The starting design is an antibody Fv directed at an OmpR/PhoB-type domain-containing protein from a Gammaproteobacteria bacterium.

Target sequence: MTENAQQCSEWKDVKIDHRSRRVYCCFREIAISPREYRILELLIKNPGKVFSREEIITSVWGKKVHIGSRVIDVYVRRLRKALNSNNSCQFGIRTARSFGYSIDYIK

Starting Fv: VH: EVQLVESGGGLVQPGGSLRLSCAASGFTSGDDAVHWVRQAPGKGLEWVGWIYLGWGRTNYADSVKGRFTISADTSKNTAYLQMNSLRAEDTAVYYCARNDESLALLLGGDYLADYWGQGTLVTVSS VL: DIQMTQSPSSLSASVGDRVTITCRASQDIDILLAWYQQKPGKAPKLLIYSAKSLQSGVPSRFSGSGSGTDFTLTISSLQPEDFATYYCQQYLSPKATFGQGTKVEIK

Modelled complex:
């Protein structure tokens, strides 16, 4: 039963159920934190767009949060591990060296 | 000023069930995990699982997956550990623990625990 | 899962001694390594996070170092209150894992 047309977001093999806040990659649920979820949600809604670390912080937590931008590298590393636990997926979080991160095809 | 108090421990026979509670004060965000960690007598620390109170997402160690369920009642600021199909090797002191929100934000410490309760003993014995 | 191996399992030392405990991760965990102190009958207490950062209220005689897979906890001049069991913990993975512990005893 579908309650809302916007309750799910999909990009390639990644599905986000926004109501339950669950994430699936290649039909398998992945365990990520709320902060990792918010970063992934931002990226998947804008495929191919490169976000700087500061843009990610601002978009996810707002301008009031004063944290080191390098914490985003930790969350991205965790997300990559979660997304790459199944070799059948053809996408990943890409590092745009010196600029930031995007989600795109790995190949 | 964060305080965590576990309760509900006791003696239970193998195959039995028990529910532990972790009452907390000073919760600041549903984005931080409440962890369950156990320590068998004379042994080291073993992570059991976590819950993010604000969104209900859980994760479990393989040793308890399918037998234990972590839940929460946010109106009571309480997390629960429902333990089913208990085995002798589940005998342990069970701690609940959490992190400070600002530490988690600064350090990627989503799975780090800087506040711990006093623990509650669960003994699984015939 | 990421396995954490501590060395030694136990040691005996005198007040004033320099004590070093090591922890090895089965895979690269960057600096996402914490150290805990636990006294008998008490809950663990966080000492160090991010491999080398001291938690508030922790005496400066405690220090940590390392990155990647190899980490150390050092107590520069052992005090009577430092006799305890010490655990390392990785927190890169959502399935947190602890080392088996190192018991520090008075000689």
């Amino acid at each position: 039963m579908t309650e809302n047309a916007q309750q799910c977001s999909e990009w390639k093999d990644v599905k986000i159920d926004h109501r339950s806040r669950r994430v699936y990659c290649c039909f398998r649920e992945i365990a990520i934190s709320p902060r990792e979820y918010r970063i992934l949600e931002l990226l998947i809604k804008n495929p191919g767009k490169v976000f700087s670390r500061e843009e990610i912080i601002t978009s996810v937590w707002g301008k009031k949060v004063h944290i080191g931008s390098r914490v985003i590298d930790v969350y991205v590393r965790r997300l990559r591990k979660a997304l790459n636990s199944n070799n059948s997926c053809q996408f990943g979080i890409r590092t745009a060296r010196s600029f930031g991160y995007s989600i795109d095809y790995i190949k | 000023e964060v305080q965590l108090v576990e309760s509900g421990g006791g003696l239970v026979q193998p195959g039995g069930s028990l529910r532990l509670s972790c009452a907390a004060s000073g919760f600041t965000s549903g984005d931080d995990a409440v962890h369950w960690v156990r320590q068998a007598p004379g042994k080291g620390l073993e992570w059991v699982g976590w819950i993010y109170l604000g969104w209900g997402r859980t994760n479990y160690a393989d040793s308890v997956k399918g037998r234990f369920t972590i839940s929460a009642d946010t109106s009571k600021n309480t997390a629960y550990l429902q333990m089913n199909s208990l085995r002798a090797e589940d005998t342990a002191v069970y701690y609940c623990a959490r992190n400070d929100e600002s530490l988690a934000l600064l350090l990627g410490g989503d799975y780090l625990a800087d506040y711990w309760g006093q623990g509650t003993l669960v003994t699984v014995s015939s | 899962d990421i396995q954490m191996t501590q060395s030694p399992s136990s040691l005996s030392a005198s007040v004033g001694d320099r004590v070093t405990i090591t922890c090895r991760a089965s895979q690269d965990i960057d600096i996402l390594l914490a150290w805990y102190q636990q006294k008998p009958g008490k809950a663990p207490k966080l000492l160090i996070y991010s491999a080398k950062s001291l938690q508030s209220g922790v005496p400066s005689r405690f220090s940590g170092s390392g990155s990647g897979t190899d980490f150390t906890l050092t107590i520069s001049s052992l005090q009577p209150e430092d006799f305890a069991t010490y655990y390392c913990q990785q927190y890169l993975s959502p399935k947190a894992t602890f080392g088996q512990g190192t018991k520090v005893e008075i000689k």

Residues are numbered sequentially along each chain, not by an antibody scheme. All structures and outcomes here come from computational prediction, and real binding may differ.

The Fv sits on a largely helical surface rich in basic residues. Heavy-chain CDR-H1 and CDR-H2 gather around target P34, while CDR-H3 reaches target S33, R35, Y75 and R78. The light chain lies along the helix bearing target V74, R77, R78 and K81. This design is the first reference, and each variant is built on and compared with the current reference.

## Variant 1: light-chain Q27E and L92F

Light-chain Q27 in CDR-L1 hydrogen-bonds to target K81. L92 in CDR-L3 packs against target R77, and its backbone hydrogen-bonds to R78.

With both substitutions, predicted affinity increases, and this becomes the reference. E27 forms a salt bridge with K81. F92 keeps the backbone bond and spreads across R77, R78 and K81, whose long side chains offer a good surface for an aromatic ring. Either substitution could account for the gain.

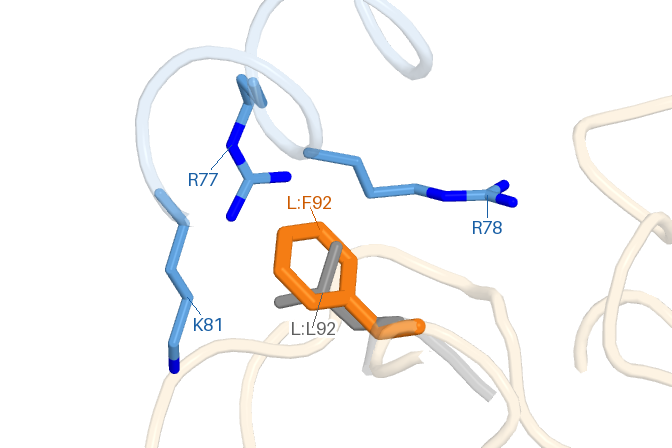
Light-chain L92F beside target R77, R78 and K81, with the old side chain in gray, the new one in orange and target residues in blue. Here and below, any dashes link polar atoms that lie close in one sampled model; the text follows the consensus of the predictions, so the two can differ.

## Variant 2: heavy-chain A104V

Heavy-chain A104 in CDR-H3 only grazes target R35 and Y75.

Valine is predicted to be neutral, so the reference stands. V104 makes no lasting contact with the target, suggesting that its extra bulk finds nothing to fill.

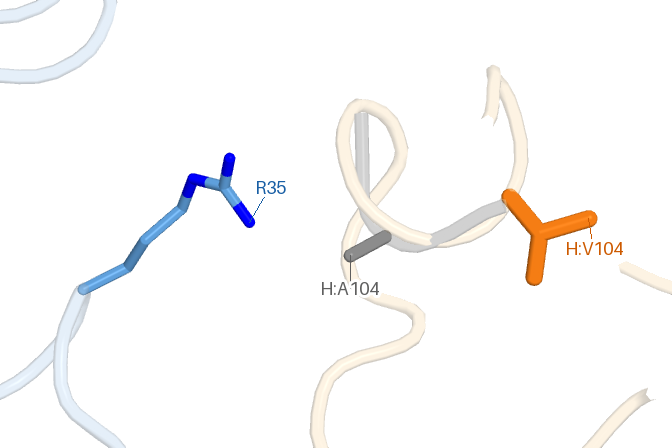
Heavy-chain A104V with target R35.

## Variant 3: heavy-chain N99E

Heavy-chain N99, at the base of CDR-H3, has no consistent contact with the target.

The variant comes out ahead in the prediction, and E99 is carried forward. Longer and negatively charged, it forms a salt bridge with target R35. Heavy-chain E101 loses its own bridge to R35, but D31, A104 and L105 all gain contacts there. The benefit probably reflects a better fit around this arginine as a whole.

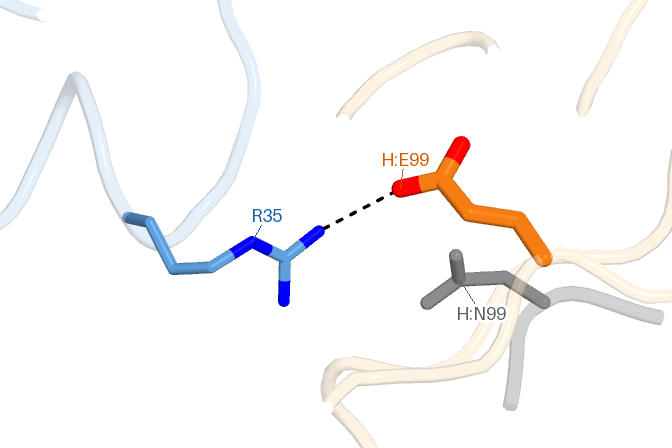
Heavy-chain N99E with target R35.

## Variant 4: light-chain E27Q

This substitution restores the original glutamine where light-chain E27 forms a salt bridge with target K81.

Predicted affinity decreases, and the reference keeps E27. Q27 still hydrogen-bonds to K81, but the charge pairing is gone, as is some heavy-chain packing elsewhere. In this background, an acid seems the better partner for the lysine.

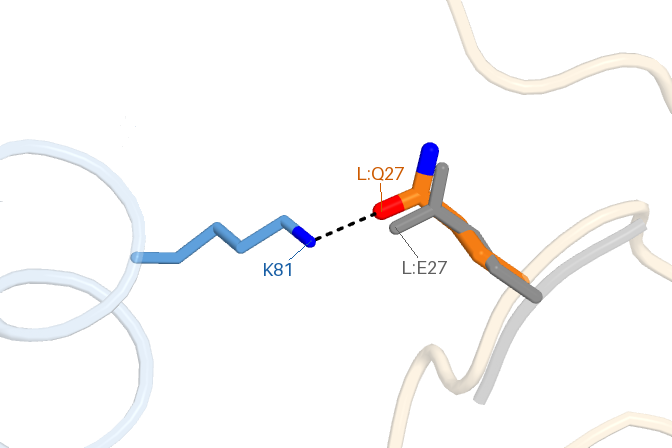
Light-chain E27Q with target K81.

## Variant 5: heavy-chain G108A

Heavy-chain G108 in CDR-H3 hydrogen-bonds to target R78 through its backbone.

The ranking is essentially unchanged, and glycine stays. A108 preserves that bond and adds packing against target V74, while heavy-chain D31 loses its backbone bond to target R35. There appears to be room for a methyl group, but little reward for it.

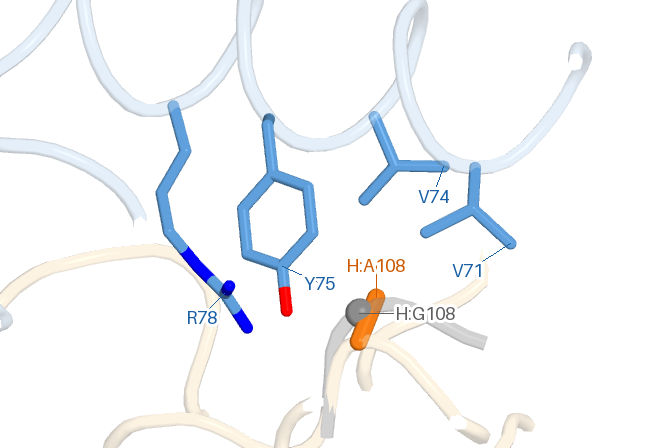
Heavy-chain G108A among target V71, V74, Y75 and R78.

## Variant 6: heavy-chain Y52W

Heavy-chain Y52 in CDR-H2 rests against target S33 and P34.

Tryptophan is predicted to be strongly deleterious and is dropped. W52 touches the same residues, but its heavy-chain neighbors suffer: W50 leaves target A31, W55 leaves R38, and D31 loses its backbone bond to R35. The larger ring may crowd a closely fitted site.

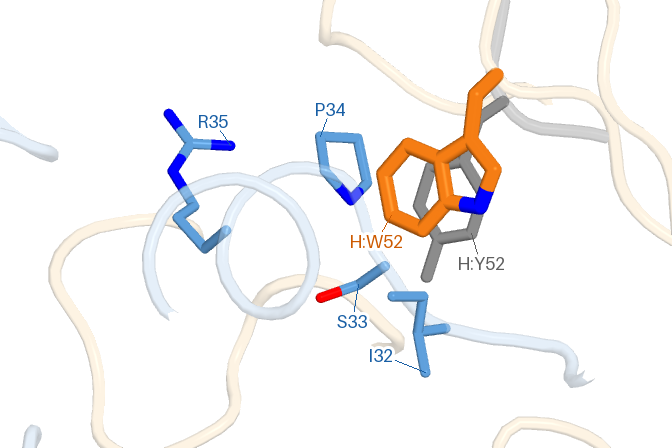
Heavy-chain Y52W near target I32, S33, P34 and R35.

## Variant 7: heavy-chain W55F, R57T and L107H, light-chain E27Q

In CDR-H2, heavy-chain W55 packs against target R21, P34, Y37 and R38. R57 hydrogen-bonds to the backbone of target R21 and I32, but lies near the like charge of R22. Heavy-chain L107 brushes target V71, and light-chain E27 pairs with K81.

The combination ranks better, and all four substitutions enter the reference. F55 covers the same residues with a smaller ring, T57 packs against R21, H107 remains marginal, and Q27 hydrogen-bonds to K81. Because E27Q alone was unfavorable, the gain probably comes from the heavy chain. Relief of repulsion between R57 and R22 is plausible, though no variant isolates it.

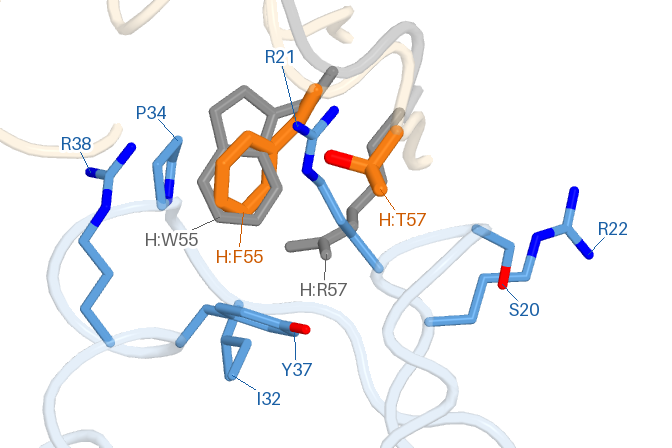
Heavy-chain W55F and R57T with target S20, R21, R22, I32, P34, Y37 and R38.

## Variant 8: heavy-chain G108N

Heavy-chain G108 still contributes only its backbone hydrogen bond to target R78.

Predicted affinity holds about level, leaving the reference as it is. N108 keeps that bond, packs against target V71 and V74, and hydrogen-bonds to the V71 backbone. Meanwhile, light-chain L32 loses V74, and heavy-chain D110 loses its packing on R35. As with alanine, new contacts may simply be traded for old ones.

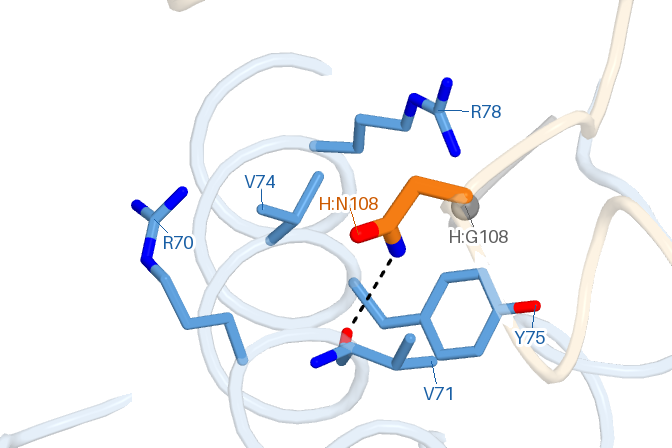
Heavy-chain G108N among target R70, V71, V74, Y75 and R78.

## Variant 9: heavy-chain Y52F, F55L and Y111W, light-chain Q27K

Heavy-chain Y52 and F55 share target P34. Y111 in CDR-H3 packs against target I32, S33, E36 and R78, and hydrogen-bonds to E36 and the S33 backbone. Light-chain Q27 hydrogen-bonds to K81.

This variant falls far behind in the prediction and is set aside. No reliable binding arrangement emerges, so its contacts cannot be read. Altering three interface aromatics and placing a lysine near K81 could each be costly, and their effects cannot be separated.

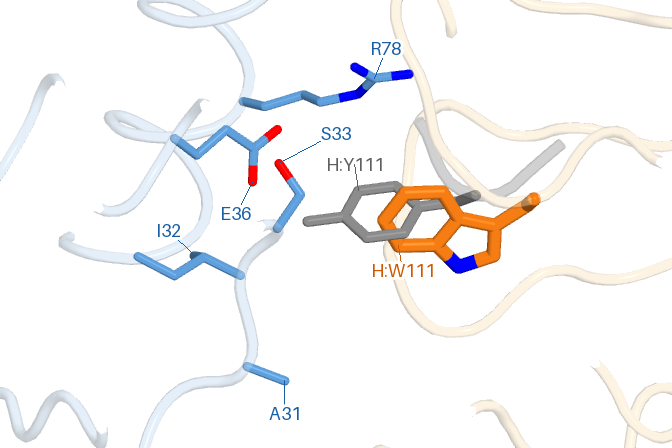
Heavy-chain Y111W, laid onto the earlier design's pose, with target A31, I32, S33, E36 and R78.

## Variant 10: heavy-chain Y52R, light-chain D28L

Heavy-chain Y52 lies on target S33 and P34, and light-chain D28 forms a salt bridge with target R77.

Predicted affinity decreases sharply, and neither substitution is kept. The Fv sits differently, with R52 touching only P34 and L28 making no stable contact. Both changes make the binder more positive against a basic surface, which may explain the result.

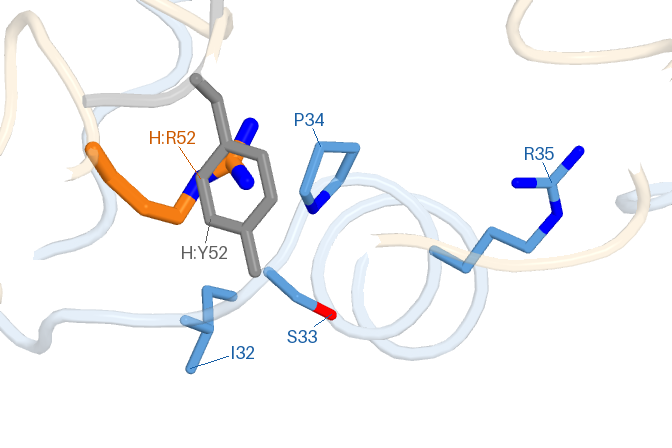
Heavy-chain Y52R near target I32, S33, P34 and R35.

## Variant 11: heavy-chain Y52M, light-chain F92W

These substitutions replace the heavy-chain ring on target S33 and P34 and the light-chain ring across target R77, R78 and K81.

The pair ranks much worse and is discarded. The prediction does not settle on a convincing complex. Methionine lacks tyrosine's flat face, and tryptophan may be too large at light-chain 92, but either could be responsible.

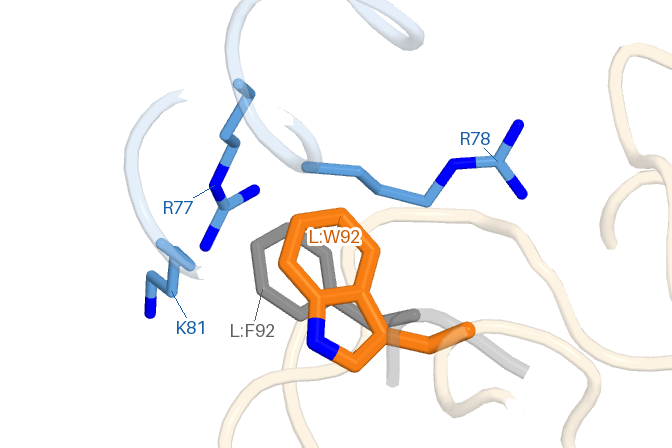
Light-chain F92W with target R77, R78 and K81.

## Variant 12: heavy-chain Y111G

This removes the heavy-chain side chain that packs among target I32, S33, E36 and R78 and hydrogen-bonds to S33 and E36.

Glycine is predicted to be deleterious, so Y111 stays. G111 has no steady hold on the target. Heavy-chain E99 also loses its bridge to R35, and G108 its bond to R78, although E101 gains contacts with R35 and W61. The tyrosine likely supports the surrounding loop as well as touching the target itself.

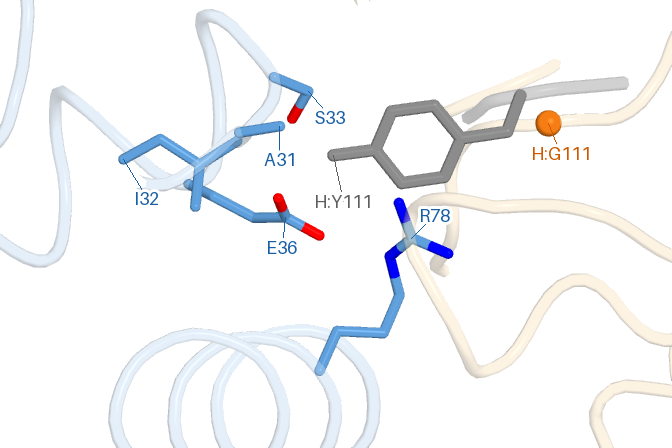
Heavy-chain Y111G with target A31, I32, S33, E36 and R78.

## Variant 13: heavy-chain W50Y, E99T and Y111T, light-chain F92Y

Heavy-chain W50 packs against target A31, E99 pairs with R35, and Y111 sits between S33 and R78. Light-chain F92 covers R77, R78 and K81.

Together the substitutions come out far behind in the prediction, and the reference is retained. The Fv cannot be placed with confidence. Losing the E99 charge and the Y111 ring is a plausible cause given earlier variants, while W50Y and F92Y cannot be judged individually.

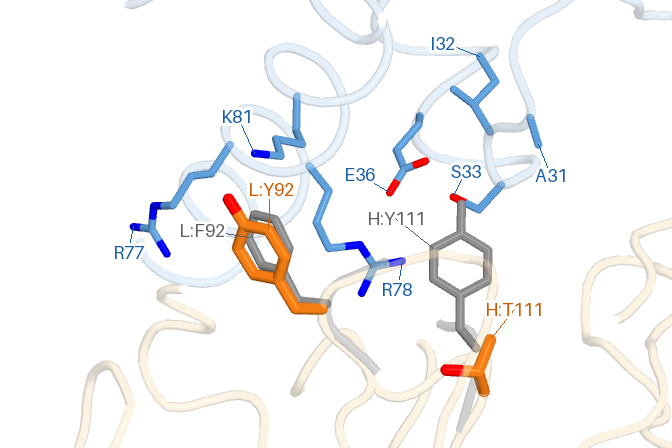
Light-chain F92Y and heavy-chain Y111T with target A31, I32, S33, E36, R77, R78 and K81.

## Variant 14: heavy-chain D31E, H107Y and Y111F, light-chain F92I

Heavy-chain D31 in CDR-H1 packs against target P34, bonds to R35 through its backbone and forms a salt bridge with R38. H107 skims V71, Y111 hydrogen-bonds to S33 and E36, and light-chain F92 spans R77, R78 and K81.

A large decrease in predicted affinity follows, and none of these is adopted. E31 retains only the salt bridge, and Y107 remains peripheral. F111 still packs but, lacking a hydroxyl, loses the hydrogen bonds. I92 reaches only K81. These conservative-looking changes probably add up to a looser fit across both chains.

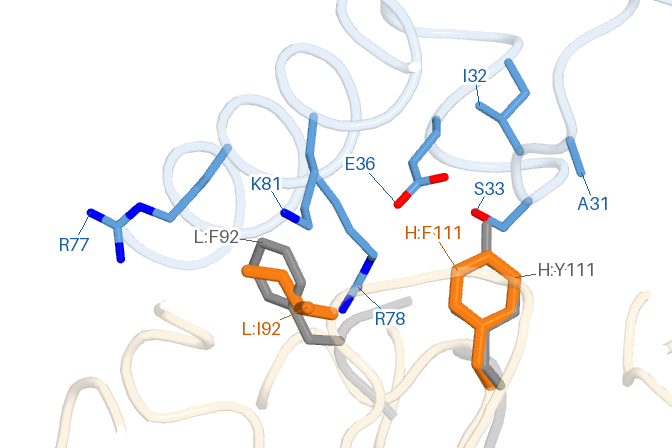
Heavy-chain Y111F and light-chain F92I with target A31, I32, S33, E36, R77, R78 and K81.

## Variant 15: heavy-chain D31V and F55Q

Heavy-chain D31 engages target P34, R35 and R38, while F55 packs against R21, P34, Y37 and R38.

The variant ranks far worse, and the reference is unchanged. V31 makes no persistent contact, and Q55 keeps only R21 and P34. Both positions thus let go of R38, a loss that a new salt bridge from heavy-chain D32 to R35 apparently cannot offset.

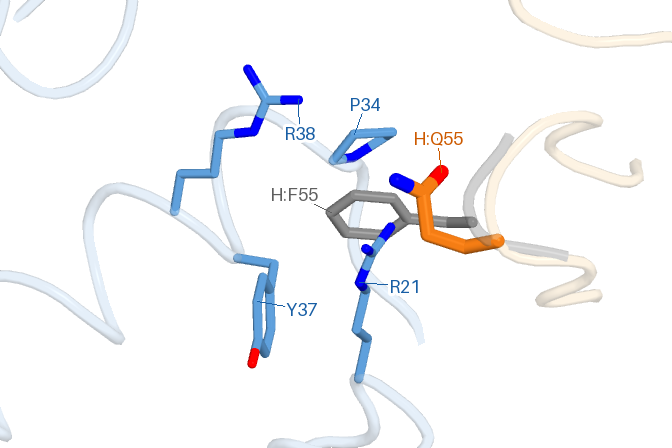
Heavy-chain F55Q with target R21, P34, Y37 and R38.

## The best design and what the target favors

Variant 7 is the best design overall. It ranks far better than the start and has a confidently predicted interface. It carries heavy-chain W55F, R57T, N99E and L107H with light-chain L92F, while light-chain 27 is back to glutamine.

Final Fv: VH: EVQLVESGGGLVQPGGSLRLSCAASGFTSGDDAVHWVRQAPGKGLEWVGWIYLGFGTTNYADSVKGRFTISADTSKNTAYLQMNSLRAEDTAVYYCAREDESLALLHGGDYLADYWGQGTLVTVSS VL: DIQMTQSPSSLSASVGDRVTITCRASQDIDILLAWYQQKPGKAPKLLIYSAKSLQSGVPSRFSGSGSGTDFTLTISSLQPEDFATYYCQQYFSPKATFGQGTKVEIK

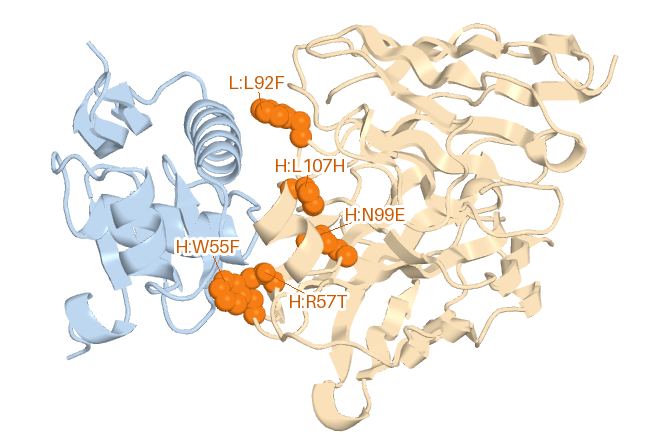
The whole final complex, with the target in pale blue, the binder in pale orange and side chains that differ from the start as orange spheres.

The predictions favor acidic side chains facing the target's arginines: heavy-chain E99 and D110 at R35, D110 also at R78, heavy-chain D31 at R38, and light-chain D28 and D30 at R77. Of these, only E99 was tested alone. Opposite target K81, glutamate at light-chain 27 outranked glutamine in the one direct comparison, so restoring it is a reasonable, untested idea.

They also favor aromatic rings of suitable size: heavy-chain Y52 on target S33 and P34, F55 across R21, P34, Y37 and R38, Y111 between S33, E36 and R78, and light-chain F92 across R77, R78 and K81. Every variant that altered Y52 or Y111 ranked worse, though most carried other substitutions too.

The predictions argue against enlarging heavy-chain 52 to tryptophan or stripping the ring from 111 and, less directly, against removing acids or adding positive charge near the target's basic residues. The larger side chains tried at heavy-chain 104 and 108 bring no predicted benefit, even when they add contacts.